Target, an acyl carrier protein from Clostridia: MFERTVAILADHFDGDASEITRESALVDDLGLSSLEVITIVSEFESEFDIEVPDRVIPTLRTVGDIVDYLEKNAE

Starting antibody Fv: VH: QVQLVQSGAEVKKPGSSVKVSCKASGYTYTYRYINWVRQAPGQGLEWMGRVFFKNGKTDYAEKFKKRVTITADKSTSTAYMELSSLRSEDTAVYYCARLIGTEDGLAYWGQGTLVTVSS VL: EIVLTQSPDFQSVTPKEKVTITCSANSAVFFVYWYQQKPDQSPKLWVHGTSNLASGVPSRFSGSGSGTDFTLTINSLEAEDAATYYCHHDWDLPWTFGGGTKVEIK

Structure prediction before any mutation:
Amino acid sequence: MFERTVAILADHFDGDASEITRESALVDDLGLSSLEVITIVSEFESEFDIEVPDRVIPTLRTVGDIVDYLEKNAE
Amino acid sequence: QVQLVQSGAEVKKPGSSVKVSCKASGYTYTYRYINWVRQAPGQGLEWMGRVFFKNGKTDYAEKFKKRVTITADKSTSTAYMELSSLRSEDTAVYYCARLIGTEDGLAYWGQGTLVTVSS
Amino acid sequence: EIVLTQSPDFQSVTPKEKVTITCSANSAVFFVYWYQQKPDQSPKLWVHGTSNLASGVPSRFSGSGSGTDFTLTINSLEAEDAATYYCHHDWDLPWTFGGGTKVEIK
Repeated sequence: MFERTVAILADHFDGDASEITRESALVDDLGLSSLEVITIVSEFESEFDIEVPDRVIPTLRTVGDIVDYLEKNAE
Repeated sequence: QVQLVQSGAEVKKPGSSVKVSCKASGYTYTYRYINWVRQAPGQGLEWMGRVFFKNGKTDYAEKFKKRVTITADKSTSTAYMELSSLRSEDTAVYYCARLIGTEDGLAYWGQGTLVTVSS
Repeated sequence: EIVLTQSPDFQSVTPKEKVTITCSANSAVFFVYWYQQKPDQSPKLWVHGTSNLASGVPSRFSGSGSGTDFTLTINSLEAEDAATYYCHHDWDLPWTFGGGTKVEIK
């Protein structure tokens, strides 16, 4: 799951995707705006055929938070 | 534990430049932005810009874009903010900051650097 | 550029009374952050994602809102809550802060 998450994120930040970890902060480490995070969530919804409720999106602060949500909900 | 330690207070004349340093100590994260925020006496917070340590990429607020240069030296874990063509309204405390934080750490700000611009 | 307008600029409030601080954006954001700053100190993250209290923040604080209008509430003011509170967004660059709301104990 982590590798698939990173593959989607790789198109949205200006760094080296190989150095992303579960602890990487979406804003402070990857430089994403919250608008960009919402856009990326839509890509996860399409890729994994899931729905991410609006109340969940503000709780996603790290790459690990995204991976944990996907592991729980996309199976 | 991560700390941001800034250089000391400075007194500058109008028209000159100031360069404030911000050294990150403690645990080092591979990918990190450091933001610069200033606060004039009795006033609110004003975001100036940020720098990515890995490659030196910057984003600036339009208000400061022509006068500010933000840089990073990853070998010393130090970010710098240089503001040129100083005016009296640039008198402020200048902070470096990680604004939002992560699971393993809170958002954290440097102690602030007072820059006073007077003739 | 997104402008955050806070109201009121200043409140002097009797201990144990409710404090309400508003933050209005000139265009929609998804959520805001709140910072607390005491005199001569750096700001501290207080609330993230509109309603999620940062670690160590007392449960008397709450955040709410959506779209353009957000609120920080202290349901029973304590002496240590006297500070200036700022809202902040990361919706789109540039980042901006609200003008601040200073809360004092009467």

The site spanned acidic target residues, including Asp14, Asp16, Glu19, Asp28 and Asp29, and a nonpolar patch of Leu35, Ile38, Ile57 and Pro58 beside Ser33 and Ser34. The heavy chain faced the former and the light chain the latter. Numbering is sequential along each chain.

All structures, and every gain, loss or tie in binding, were computed rather than measured. Each round mutated the template, the best design up to that point.

## Round 1

Mutating heavy arginine 98 to asparagine and light glycine 49 to histidine had an unfavorable predicted effect on binding. Arg98 in CDR-H3 had formed salt bridges with target Asp28 and Asp29, whereas neutral asparagine only grazed Asp28. His49 gained packing against target Pro58, which probably could not offset the lost charge pairing.

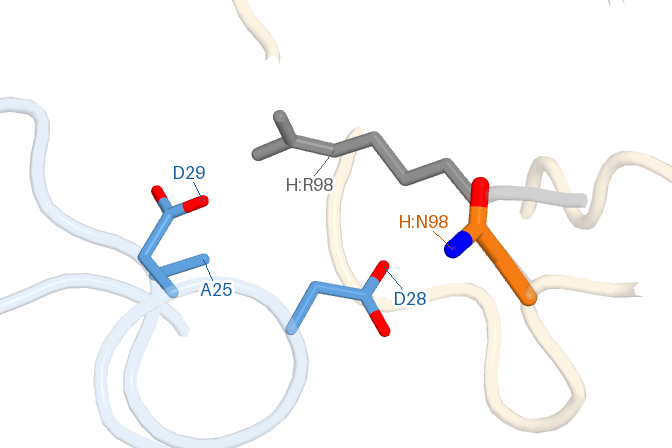
Heavy arginine 98 to asparagine near target Asp28 and Asp29, with the old side chain gray, the new one orange and target residues blue. In every panel, a dashed line is a polar contact in that particular model; some don't hold up in repeat predictions, and the text doesn't count them.

## Round 2

Following heavy arginine 32 to glutamate, the target was predicted to be bound better. In CDR-H1, arginine had only brushed target Asp28 and Asp29. Glutamate packed against Asp29, but like charges should repel, so the contacts did not readily explain the gain. This design became the template.

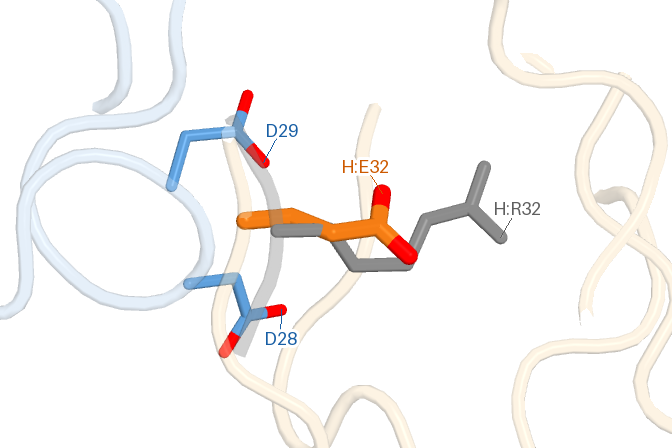
Heavy arginine 32 to glutamate beside target Asp28 and Asp29.

## Round 3

Heavy phenylalanine 52 to leucine, together with heavy asparagine 55 to glutamate, was expected to improve binding. Both CDR-H2 residues had been marginal to the interface. Leu52 remained so, and Glu55 sat near the like-charged target Asp16. Heavy Arg98 gained a salt bridge to target Asp28, a possible indirect benefit. Neither mutation was tested alone, and both were carried forward.

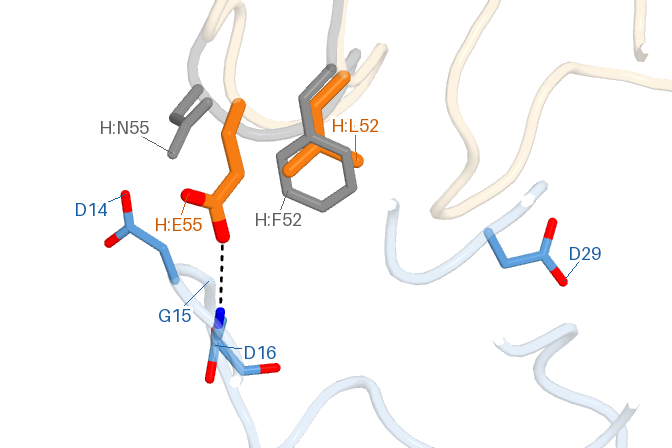
Heavy phenylalanine 52 to leucine and asparagine 55 to glutamate near target Asp14, Asp16 and Asp29.

## Round 4

Heavy leucine 99 to phenylalanine severely undermined the modelled interaction, leaving no reliable pose. Leucine had scarcely reached target Asp28, but its CDR-H3 neighbors bound that residue, so the larger ring may have distorted the loop.

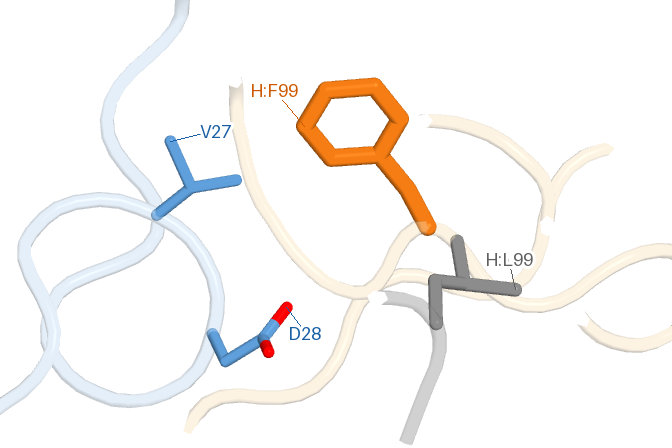
Heavy leucine 99 to phenylalanine near target Val27 and Asp28.

## Round 5

With light glycine 49 to glutamine, the binder ranked far below the template in predicted binding. Glycine in CDR-L2 had skimmed target Pro58. Glutamine skimmed Arg55 instead, the pose shifted, and target Arg61 lost hydrogen bonds to light His48 and heavy Gly101. As histidine had also been in a weaker design, room here may be limited.

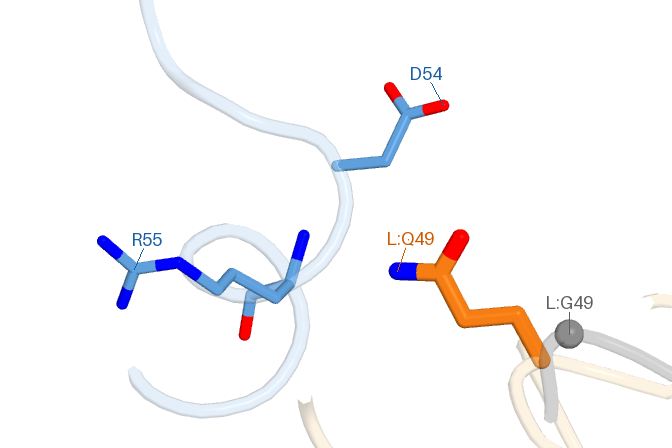
Light glycine 49 to glutamine near target Asp54 and Arg55, with the old binder laid onto the new pose.

## Round 6

For heavy tyrosine 33 to lysine, the computed effect was strongly unfavorable. Lysine kept the backbone hydrogen bond to target Asp28 and the packing on Gly31, but lost Leu30, and heavy Arg50 let go of Gly31. A flexible, charged chain was probably a poor substitute for tyrosine against this loop.

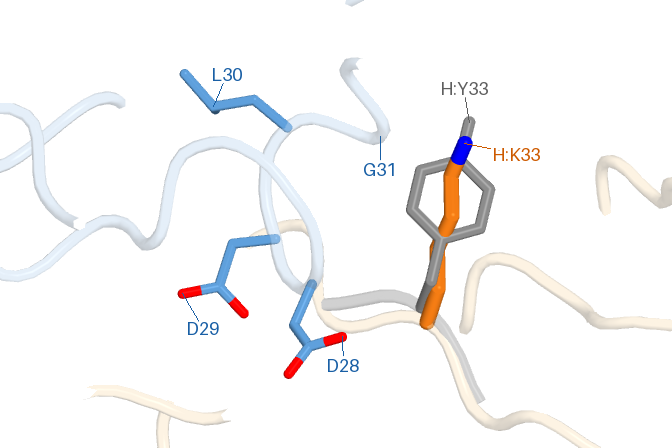
Heavy tyrosine 33 to lysine beside target Asp28, Leu30 and Gly31.

## Round 7

After heavy arginine 50 to isoleucine and light phenylalanine 30 to leucine, predicted binding was far worse, with no dependable pose. Arg50 in CDR-H2 had hydrogen-bonded to the backbone of target Gly31, which an isoleucine side chain cannot do. Phe30 in CDR-L1 had covered target Ile38, Asp54, Ile57 and Pro58. This round could not separate the two effects.

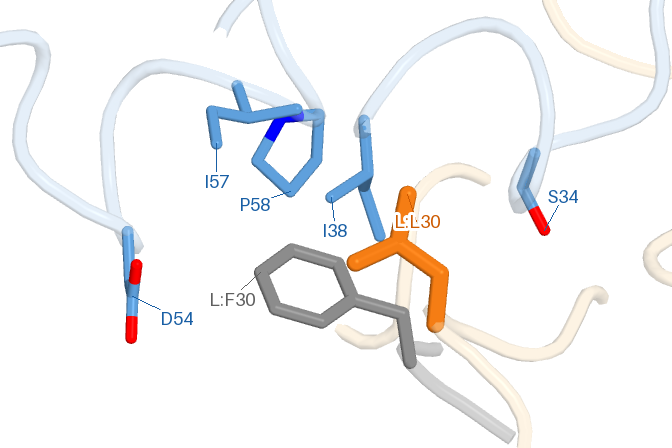
Light phenylalanine 30 to leucine near target Ile38, Ile57 and Pro58, laid onto the template's pose.

## Round 8

Heavy glutamate 32 back to arginine, with heavy tyrosine 33 to phenylalanine, was expected to weaken binding greatly, even though Arg32 formed a salt bridge with target Asp29. Phenylalanine, like lysine, kept the Asp28 backbone bond but lost target Leu30. Arginine had already fared worse than glutamate in round 2, so the missing hydroxyl could not take all the blame with any certainty.

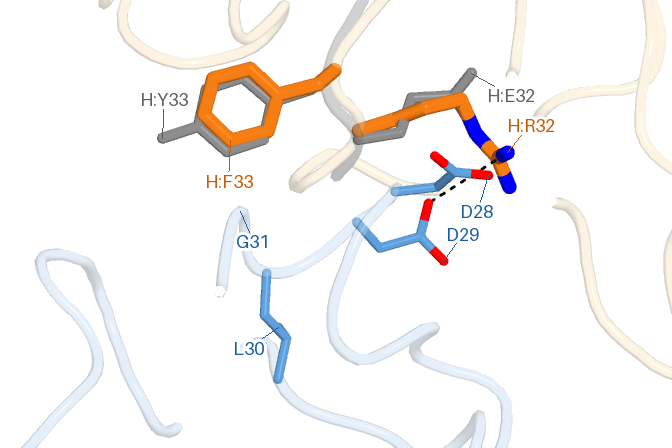
Heavy glutamate 32 to arginine and tyrosine 33 to phenylalanine beside target Asp28 through Gly31.

## Round 9

Owing to light tryptophan 95 to leucine, the modelled interaction was much weaker. The CDR-L3 indole had rested on target Ser33, while leucine made no lasting contact. Heavy Arg50 and Ile100 also lost packing, suggesting that the large ring supported its neighbors.

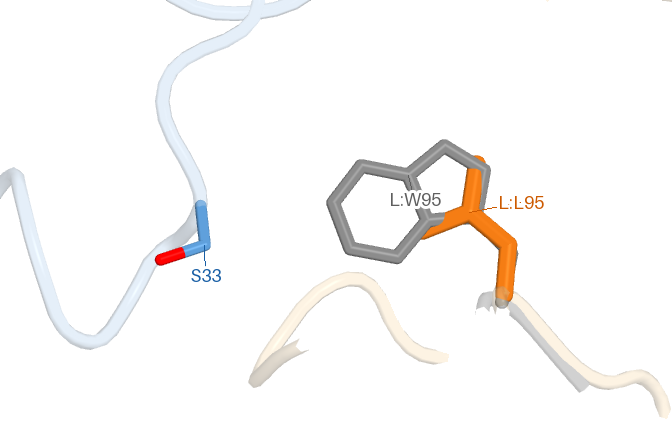
Light tryptophan 95 to leucine near target Ser33.

## Round 10

With heavy lysine 54 to tyrosine, the design was predicted to be a far poorer binder than the template. Lysine in CDR-H2 had formed a salt bridge with target Glu19. Uncharged tyrosine found no stable partner, and heavy Arg98 also lost a salt bridge to target Asp28.

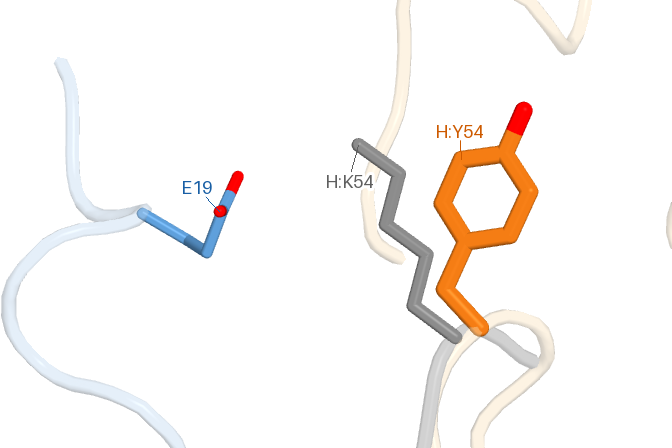
Heavy lysine 54 to tyrosine near target Glu19.

## Round 11

Heavy threonine 102 to isoleucine had a large, unfavorable predicted effect. Threonine in CDR-H3 had packed against target Ala25 and Thr62, and isoleucine kept only Thr62. A small polar residue may fit better here, though this modest contact change hardly explained the size of the drop.

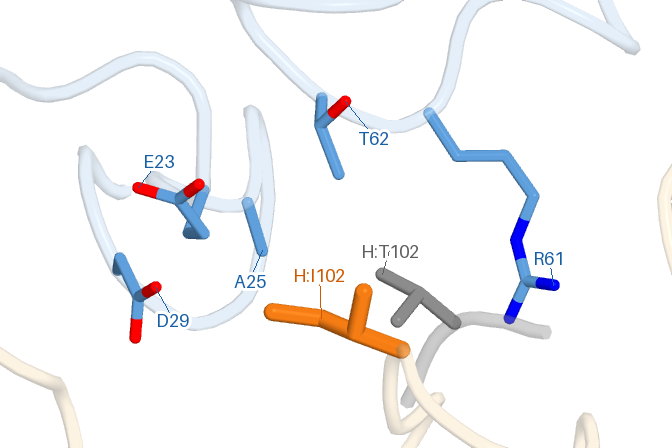
Heavy threonine 102 to isoleucine near target Ala25 and Thr62.

## Round 12

Following heavy threonine 102 to arginine and light aspartate 90 to glycine, the target was predicted to be bound far worse, and the pose was uncertain. Arginine may have been too bulky beside target Ala25 and Thr62. Glycine removed a CDR-L3 side chain that had hydrogen-bonded to target Ser34. Either could have been responsible.

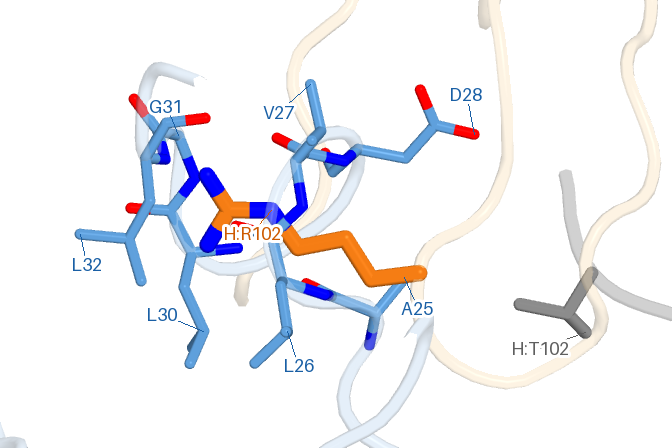
Heavy threonine 102 to arginine near target Ala25, Val27 and Asp28, laid onto the template's pose.

## Round 13

Light tryptophan 91 to isoleucine was expected to weaken binding. The CDR-L3 backbone kept its hydrogen bonds to target Ser33, Ser34 and Leu35, but the smaller side chain lost the packing on Ser34, Leu35 and Ile38. Light Phe30 picked up the first two while leaving target Asp54 and Ile57, apparently an incomplete compensation.

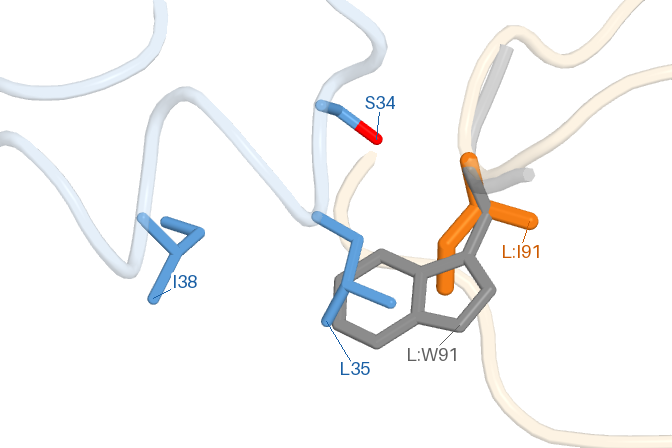
Light tryptophan 91 to isoleucine beside target Ser34, Leu35 and Ile38.

## Round 14

Heavy tyrosine 31 to leucine and heavy arginine 98 to lysine together sharply undermined the computed interaction. Tyr31 in CDR-H1 had packed on target Phe13, Asp16 and Glu19 and hydrogen-bonded to the Asp16 backbone, and leucine retained none of this. Lys98 still paired with target Asp29 but traded the Asp28 salt bridge for a backbone hydrogen bond. Both losses plausibly contributed.

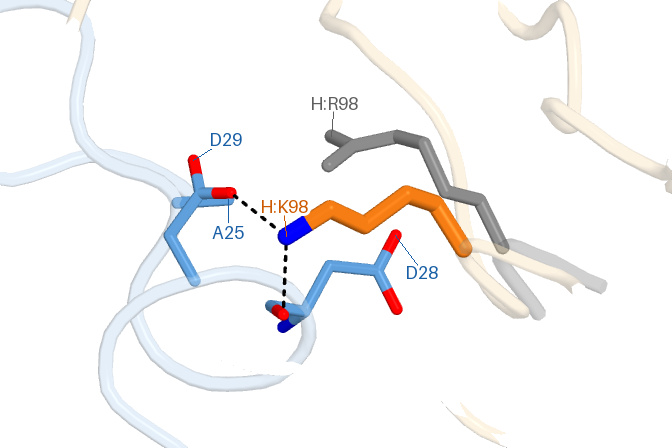
Heavy arginine 98 to lysine beside target Asp28 and Asp29.

## Round 15

With heavy lysine 54 to glutamate, predicted binding fell far below the template's, and no trustworthy pose emerged. The mutation put a negative charge where lysine had paired with target Glu19. Together with the tyrosine result, this pointed to a need for positive charge here.

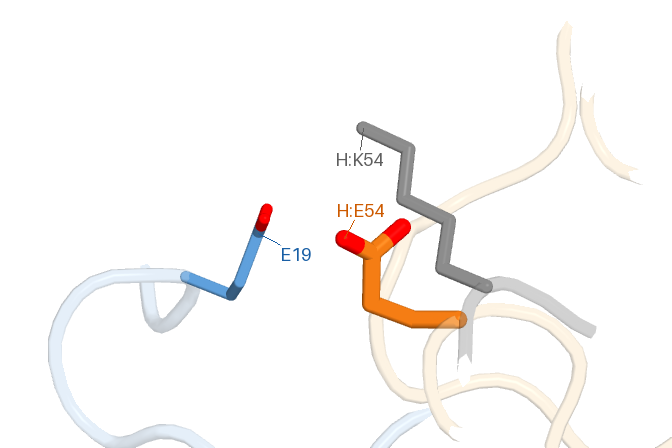
Heavy lysine 54 to glutamate near target Glu19, laid onto the template's pose.

## Round 16

The predicted effect of light phenylalanine 30 to leucine with light aspartate 92 to serine was about neutral, and the template was kept. Leucine lost target Pro58 but still covered Ile38, Asp54 and Ile57. Position 92 only grazed target Ser33 either way. This tolerance of leucine made heavy Ile50 the likelier cause of the drop in round 7.

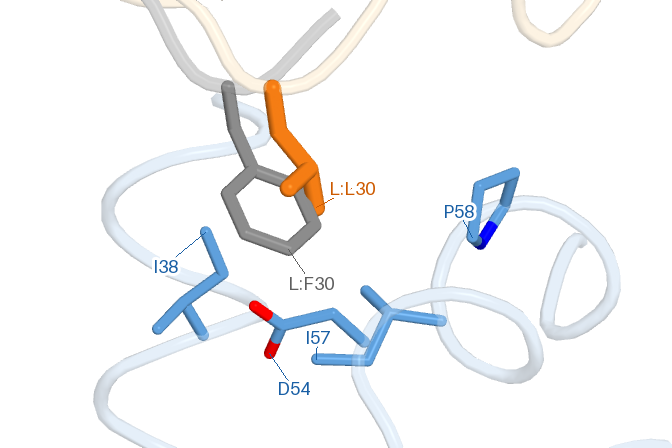
Light phenylalanine 30 to leucine against target Ile38, Asp54, Ile57 and Pro58.

## Round 17

After light aspartate 90 to asparagine, the target was predicted to be bound less well. The similarly shaped amide kept the hydrogen bonds to target Ser34, while light Phe30 lost target Pro58. Charged aspartate may be the stronger acceptor, but the contacts gave no clear answer.

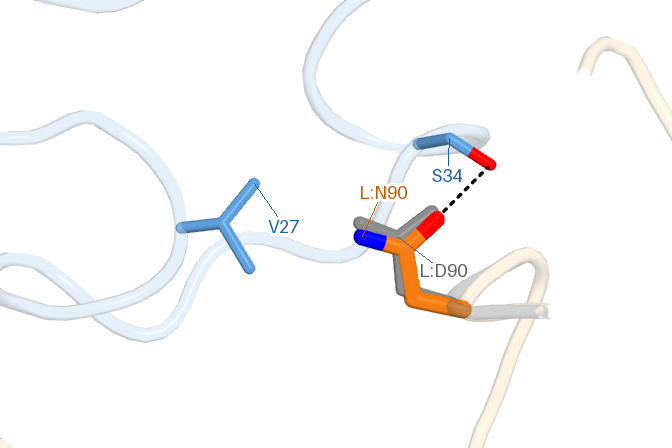
Light aspartate 90 to asparagine near target Val27 and Ser34.

## Final design

The best design came from round 3, with heavy Glu32, Leu52 and Glu55. It had a confidently modelled interface and was predicted to bind far better than the start.

Final sequence: VH: QVQLVQSGAEVKKPGSSVKVSCKASGYTYTYEYINWVRQAPGQGLEWMGRVLFKEGKTDYAEKFKKRVTITADKSTSTAYMELSSLRSEDTAVYYCARLIGTEDGLAYWGQGTLVTVSS VL: EIVLTQSPDFQSVTPKEKVTITCSANSAVFFVYWYQQKPDQSPKLWVHGTSNLASGVPSRFSGSGSGTDFTLTINSLEAEDAATYYCHHDWDLPWTFGGGTKVEIK

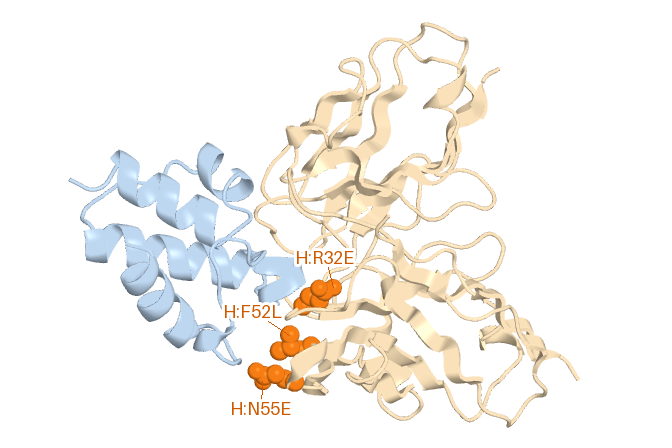
The final complex, with the target pale blue, the binder pale orange and side chains that differ from the start as orange spheres.

## What the target favored

The predictions favored positive charge at specific points: heavy Lys54 against target Glu19, and probably heavy Arg98 against Asp28 and Asp29 and heavy Arg50 against the Gly31 backbone. Positive charge was no general recipe for this acidic surface, since glutamate beat arginine at heavy 32 and lysine fared badly at heavy 33.

They also favored large aromatics: heavy Tyr33 on target Leu30 and Gly31, light Trp91 on Leu35 and Ile38, light Trp95 on Ser33 and, less certainly, heavy Tyr31 near Phe13. Light 30 appeared to accept either phenylalanine or leucine, while light 90 preferred aspartate opposite target Ser34.

The changes to avoid, on these predictions, were removing those anchoring charges, replacing the tyrosines or tryptophans, and adding bulk at light Gly49, heavy Leu99 or heavy Thr102.